Designing a Minibinder Against a GrdX Family Protein from Catonella

The target is a GrdX family protein from the bacterium Catonella, and the sequence used here may be only one domain of it. Every structure described below, and every verdict on binding, was computed rather than measured, so whether any of these designs truly binds is unknown.

Target sequence: MKKKEVLIVTNNPLVKEKIGDSYNIDFIDGGIQDVMEKLRDMIHKGSKLLTHPLSGSVKPGQTPYKSVMIHVVEGNVDADSLLMIEDAIDNCKKFVKRVDEFREGTDEDKRFIDFTLISSGIESFEALK

The binder was a minibinder of 63 residues, built largely from strands.

Starting binder sequence: RTIREYLSEEFGRPVTKIVFRKDEDRTLGRVWIEDEDDVVFALIEEDGTMSYFYDGVKRIVKQ

Predicted complex (target, then binder):
Amino acid sequence: MKKKEVLIVTNNPLVKEKIGDSYNIDFIDGGIQDVMEKLRDMIHKGSKLLTHPLSGSVKPGQTPYKSVMIHVVEGNVDADSLLMIEDAIDNCKKFVKRVDEFREGTDEDKRFIDFTLISSGIESFEALK
Amino acid sequence: RTIREYLSEEFGRPVTKIVFRKDEDRTLGRVWIEDEDDVVFALIEEDGTMSYFYDGVKRIVKQ
């Protein structure tokens, strides 16, 4: 699997800024649910999750940012990816009302947290050969 | 005293694992409390200032 077959779907502008020269970015101008719905659409076309959409143990209601790495391929639906994305969407719906009324400056922290988590996932992906 | 011990006292519950990753000038600590599925995120700035997010609220550790 080559880097050109990998797509990072994200609403995090820091991920676009720092990783966009190395990986293809599908930047979603929206919330976590918009990211999840885009992932589900691509999974139904045959793409496969390379990172877990709820990775890093950050609850959907505690951050506005999400980044997920996928293998872009067309074909039959990958059952594991479908189960993971549907579970993630259900979790987003349960916790959408708990989005933190955070203080000034915490948005940058949450962008950094998400960036660090996807960076760890990229390292794990690159270590597989 | 270790960061694990400090945070255990702050939370009133034992911290069982911390994984650190430095990216640029900041460090992210992923902090597990007991065997919970939930992870607390700690941030360590270049000057050593630590903060953490607990239940969506940012707390700054003085000193």

The site lay mostly on helical residues of the target between T106 and E123, bordered by a loop around G56 to K59. It was a mixed surface. F112, I113, F115 and L117 offered greasy patches, D109 and E123 carried negative charge, and K18 and K59 carried positive charge.

The starting binder met this surface with matching chemistry. Its R26 and K58 formed salt bridges with target D109, its R21 with E123, its E24 with K18, and its D38 with K59. Between these charged pairs, binder residues L28, F41, L43 and F53 covered the hydrophobic patches. One feature looked less comfortable: binder E45 sat close to target D109, which has the same charge.

The first step was the mutation K58R, on strand 5 of the binder. Against the running best, which was still the starting design, K58R likely lost on binding by a wide margin. K58 had rested against target T106 and paired with D109. With arginine there, the model settled on no trustworthy placement, so no new contacts can be read. Arginine is also positive, so charge alone does not explain the loss; its bulkier end group may have fitted less well. The starting design was kept.

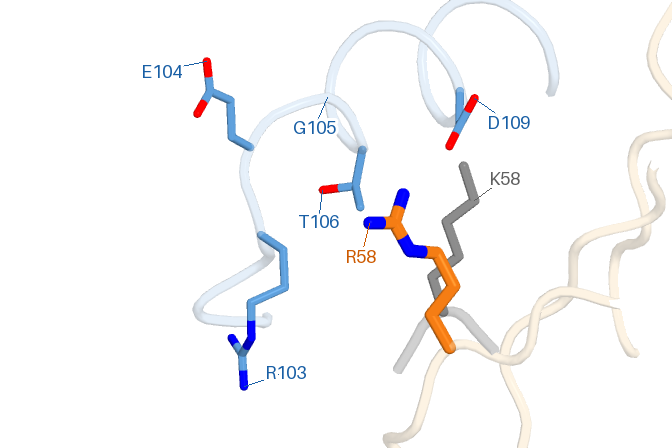
Close-up of K58R laid onto the earlier design's pose, with the old side chain in gray, the new one in orange, and target residues including T106 and D109 in blue. These views use one predicted model apiece and draw its polar contacts as dashes; the text goes by what most predictions agree on, which may be fewer bonds.

The next step was F53M, on strand 4. Carrying F53M, the binder was predicted to be severely impaired in binding in relation to the running best. F53 had spread its ring over target residues T106, D109, K110 and I113. Methionine is hydrophobic too, but it is flexible and has no ring, and the model found no dependable pose for it. Greasiness by itself was apparently not enough at this position. The starting design stayed in place.

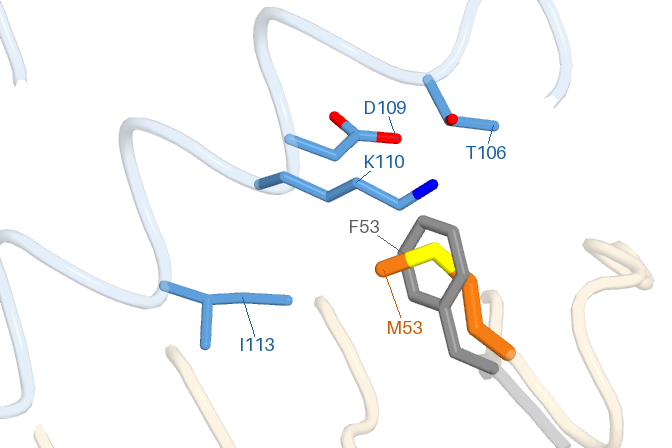
Close-up of F53M, with target residues T106, D109, K110 and I113.

E24R followed, in a loop of the binder. Against the running best, E24R was predicted to make a far poorer binder. E24 had formed a salt bridge with target K18. Arginine reversed the charge and set positive against positive, which probably contributed to the loss of any reliable pose. The mutation was not carried forward.

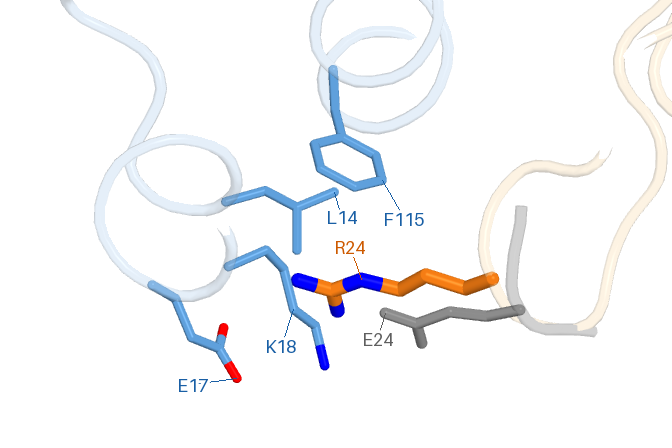
Close-up of E24R laid onto the earlier design's pose, with target residues L14, E17, K18 and F115.

The next step returned to strand 4 with F53K. Against the running best, F53K likely lost on binding, again heavily. The phenylalanine contacts with T106, D109, K110 and I113 were the ones at stake, and the variant gave no pose that could be trusted. Lysine could in principle have attracted D109, but it is a flexible, charged chain in place of a ring, and target K110 nearby carries the same charge. The starting design remained the running best.

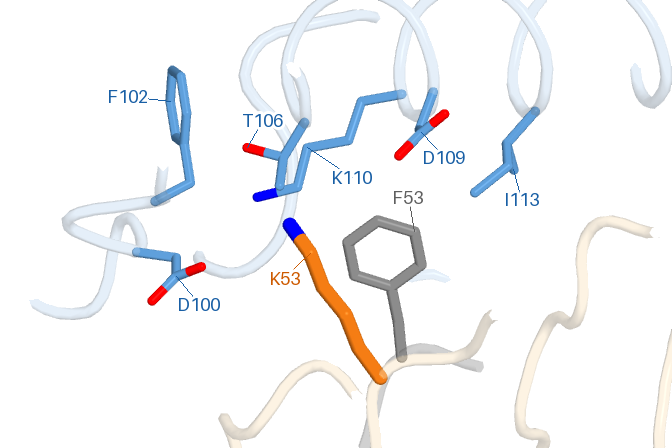
Close-up of F53K laid onto the earlier design's pose, with target residues including T106, D109, K110 and I113.

R21V came next, on strand 1. Carrying R21V, the binder was expected to be badly impaired in binding in relation to the running best. R21 had lain along target T116, S119 and S120 and formed a salt bridge with E123. Valine is short and uncharged, so it could not have kept that salt bridge, a likely part of the reason that no firm pose emerged. The starting design was retained.

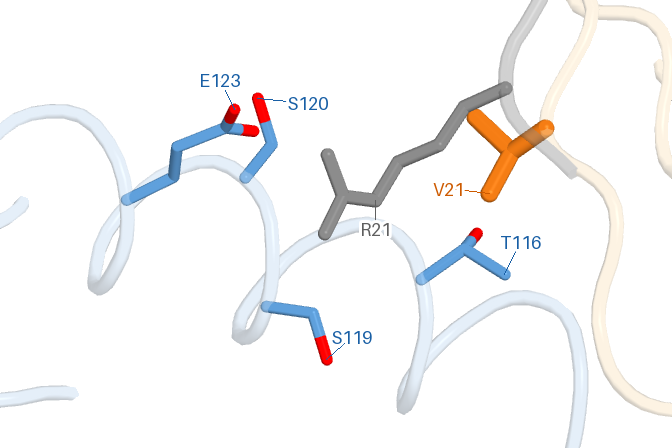
Close-up of R21V, with target residues T116, S119, S120 and E123.

The following step was F53I. Against the running best, F53I was predicted to leave a better binder, and it became the new running best. The direct contact at position 53 actually shrank, from four target residues to D109 alone. Changes appeared elsewhere: binder D55 gained a hydrogen bond to target Q62, the backbone of G56 gained one to K110, and K58 now also touched D109, while F41 lost its contact with L117. Isoleucine branches close to the backbone and so suits a strand better than methionine or lysine does, which may help explain why it was tolerated. Why it should surpass phenylalanine is not clear from the contacts.

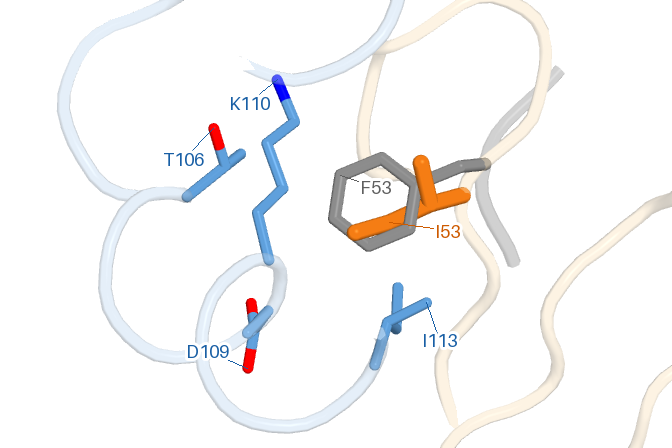
Close-up of F53I, with target residues T106, D109, K110 and I113.

V39I was made on this new background, in a loop. Against the running best, V39I likely tied on binding. Valine had touched target S57, and isoleucine touched the same residue. The side chain grew by one carbon without reaching anything new, which fits the flat result. The F53I design was kept.

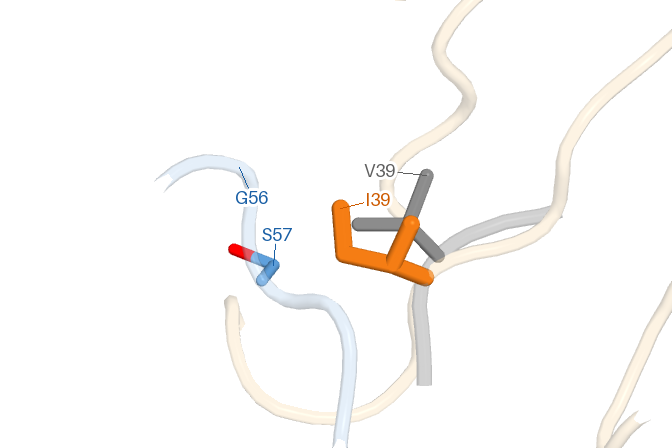
Close-up of V39I, with target residues G56 and S57.

The next step was R21Y. Carrying R21Y, the binder was predicted to be greatly impaired in binding in relation to the running best. Here the model did give a pose, and it showed what had gone. Tyrosine kept the contact with target T116 but lost S120 and the salt bridge with E123, and binder E24 no longer lay against K18. Like valine before it, tyrosine has no positive charge to offer E123, the likeliest common thread. The running best was unchanged.

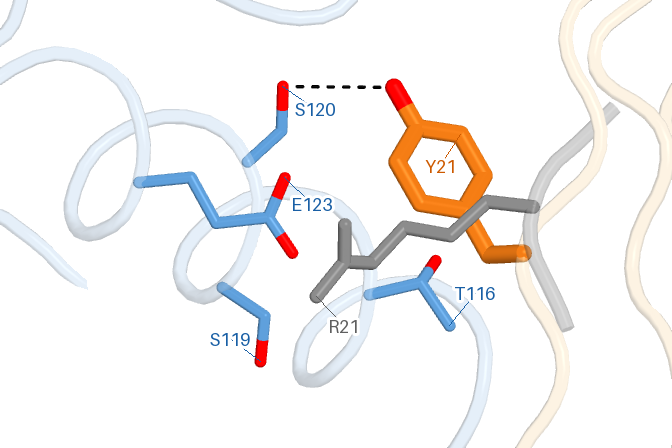
Close-up of R21Y, with target residues T116, S119, S120 and E123.

G56L followed, in the loop next to D55. Against the running best, G56L was predicted to make a much poorer binder. The backbone of G56 had formed a hydrogen bond to target K110. Glycine has no side chain, whereas leucine adds a bulky one, and this may have crowded the loop; no reliable pose was found. The glycine stayed.

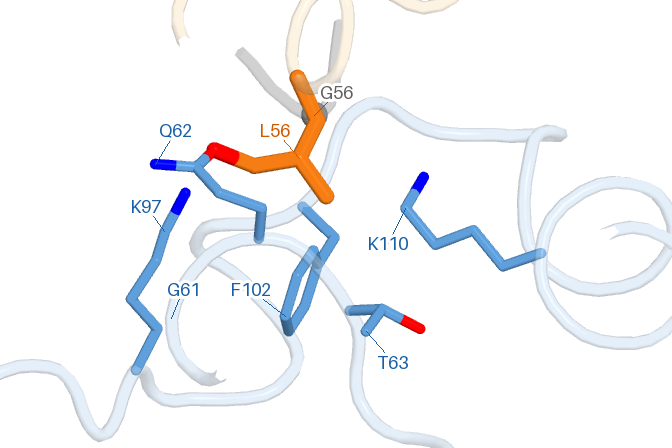
Close-up of G56L, with target residues including Q62, F102 and K110.

R30W was next, on strand 2. Against the running best, R30W likely lost on binding by a wide margin. R30 had rested against target L117. A tryptophan might have been expected to like a leucine, yet the variant had no dependable pose. The ring system may have been too bulky here, but the old contact does not settle the matter. The mutation was dropped.

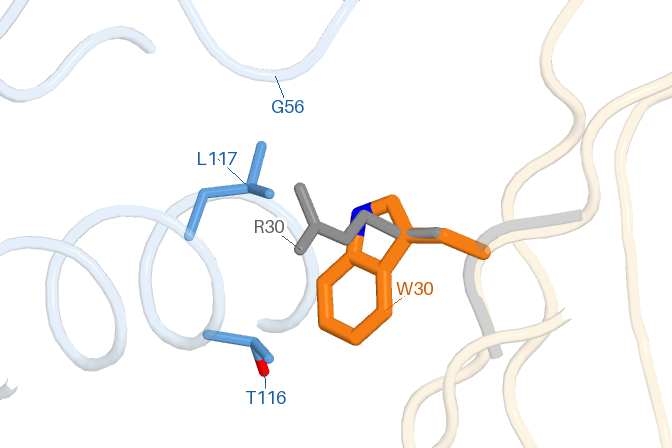
Close-up of R30W laid onto the earlier design's pose, with target residues G56, T116 and L117.

E24L then revisited the loop position facing K18. Carrying E24L, the binder was, by prediction, improved in binding in relation to the running best, and it took over that place. E24 had both touched and paired with target K18. Leucine gave up the salt bridge but touched L14, K18 and F115. A hydrophobic side chain probably suits this spot because L14 and F115 are hydrophobic themselves, and the long carbon chain of K18 can lie against it. The running best now carried F53I/E24L.

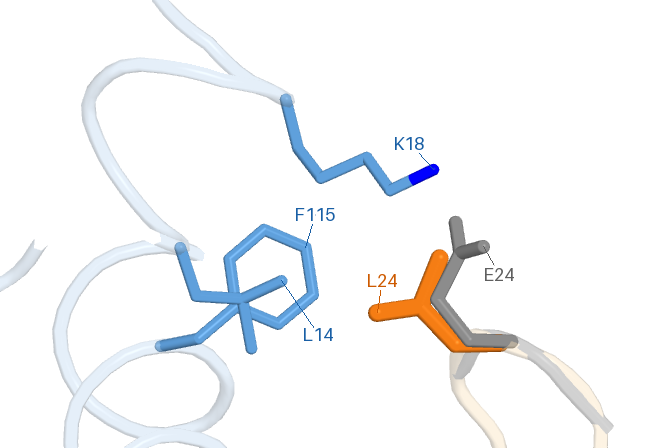
Close-up of E24L, with target residues L14, K18 and F115.

The next step was R26Y, on strand 2. Against the running best, R26Y was predicted to leave a far poorer binder. R26 had formed a salt bridge with target D109 and lain against F112. Tyrosine could plausibly have met F112, but it could not supply the positive charge facing D109, which may be why no trustworthy pose appeared. Arginine was kept.

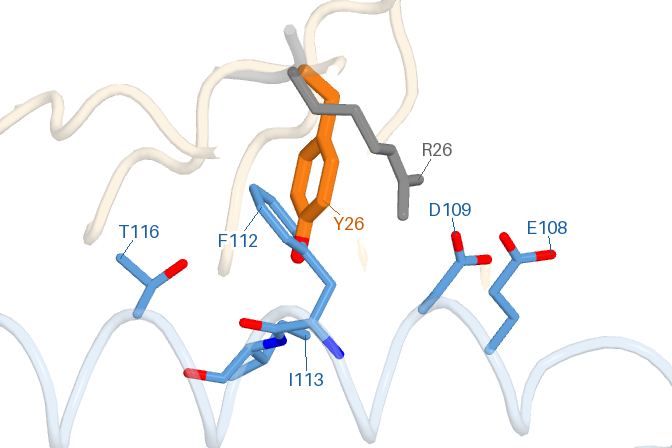
Close-up of R26Y laid onto the earlier design's pose, with target residues including D109, F112 and I113.

F41L came next, on strand 3. Against the running best, F41L likely tied on binding. Leucine still covered target V58 and I113, as phenylalanine had. Binder R30 gained a hydrogen bond to S57, while D23 and L28 lost their contacts with F112 and I53 lost its contact with D109. Both side chains are hydrophobic, which is apparently what this position needs. The running best was not replaced.

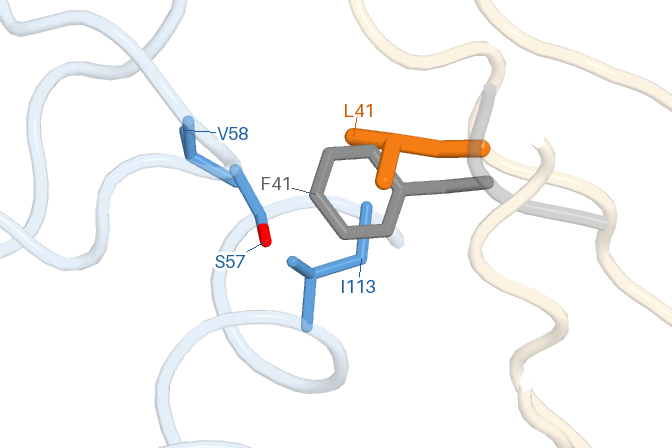
Close-up of F41L, with target residues S57, V58 and I113.

D55N followed, in the loop. Carrying D55N, the binder was predicted to be severely impaired in binding in relation to the running best. D55 had formed a hydrogen bond to target Q62 and a salt bridge with R98. Asparagine is nearly the same size but uncharged, and it held no steady contact with the target. Contacts also disappeared between R21 and S120, D23 and F112, and D38 and K59. The missing negative charge is the most direct explanation. The aspartate stayed.

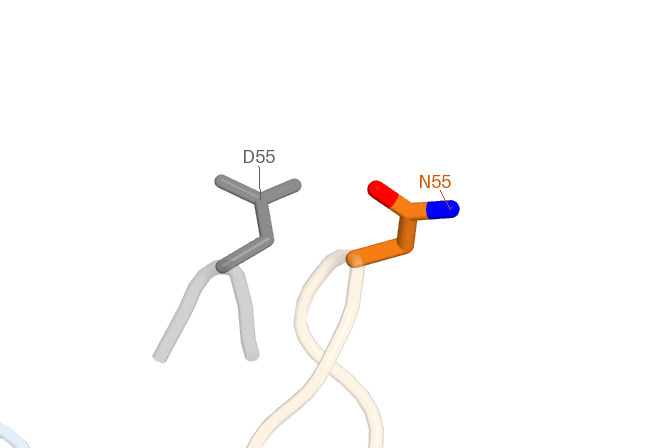
Close-up of D55N, with the old binder laid onto the new pose and no target residue close enough to be drawn.

I60E was the next step, on strand 5. Against the running best, I60E was predicted to leave binding essentially unchanged. Neither isoleucine nor glutamate had a steady contact with the target, so a neutral result is unsurprising. The only shifts were at target F112, which gained a contact from L24 and lost one from D23. The running best stood.

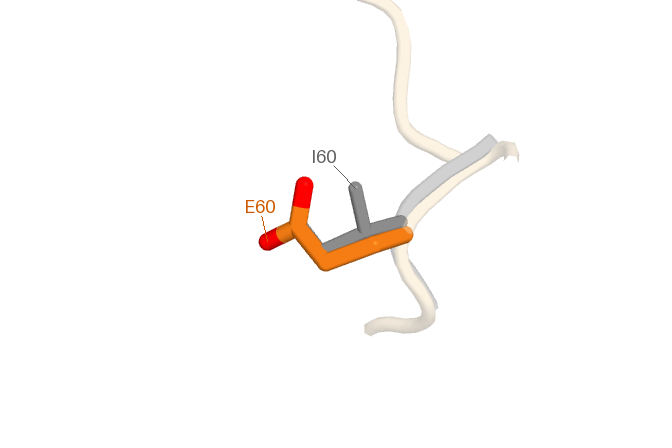
Close-up of I60E, with no target residue close enough to be drawn.

I53F then put phenylalanine back on strand 4, now with L24 in place. Against the running best, I53F likely tied on binding. The ring recovered its contacts with target T106, D109, K110 and I113, and L24 gained one with F112. In exchange, D23 and L28 lost F112, and D38 lost a hydrogen bond to Q62. These gains and losses may have roughly cancelled. Isoleucine was kept.

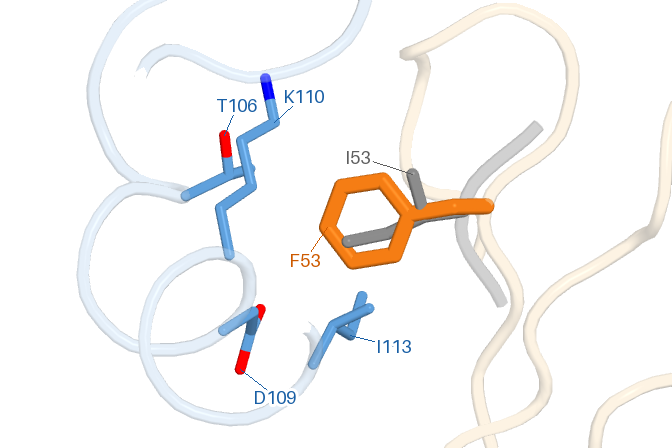
Close-up of I53F, with target residues T106, D109, K110 and I113.

The overall best was therefore the design carrying F53I/E24L, predicted to bind far better than the starting design.

Final binder sequence: RTIREYLSEEFGRPVTKIVFRKDLDRTLGRVWIEDEDDVVFALIEEDGTMSYIYDGVKRIVKQ

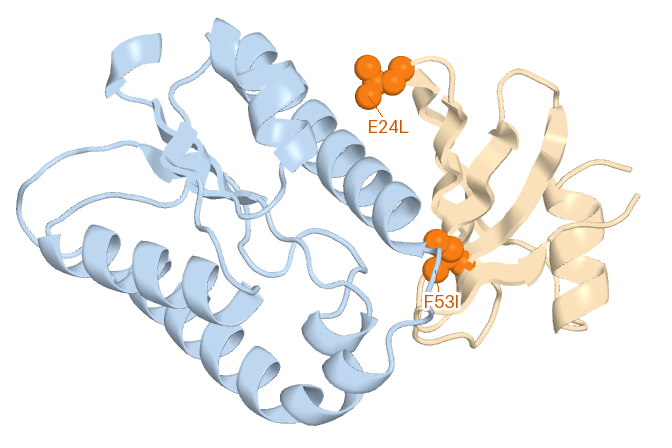
The whole final complex, with the target in pale blue, the binder in pale orange, and the side chains that differ from the start as orange spheres.

Taken together, the predictions favor a binder that answers this target's charges precisely and covers its greasy patches without excess bulk. Arginine is favored at positions 21 and 26, facing target E123 and D109; uncharged replacements were predicted to fail at both. Lysine is favored at 58, also facing D109, where even arginine fared badly. Aspartate is favored at 55, where it meets Q62 and R98, and glycine at 56, where leucine did not work. Arginine at 30 is preferred to tryptophan, though the reason is uncertain.

Position 24 favors a hydrophobic side chain such as leucine against L14, K18 and F115; glutamate was serviceable, but arginine, facing K18, should be avoided. Position 53 favors isoleucine or phenylalanine over methionine or lysine. Isoleucine's advantage appeared with glutamate at 24 but not with leucine there, so it may depend on context. Position 41 accepts phenylalanine or leucine, position 39 valine or isoleucine, and position 60, away from the target, either isoleucine or glutamate. The contacts of D23, L28, D38 and L43 also belong to the final interface, but no replacement was tried at those positions, so their importance remains an open question.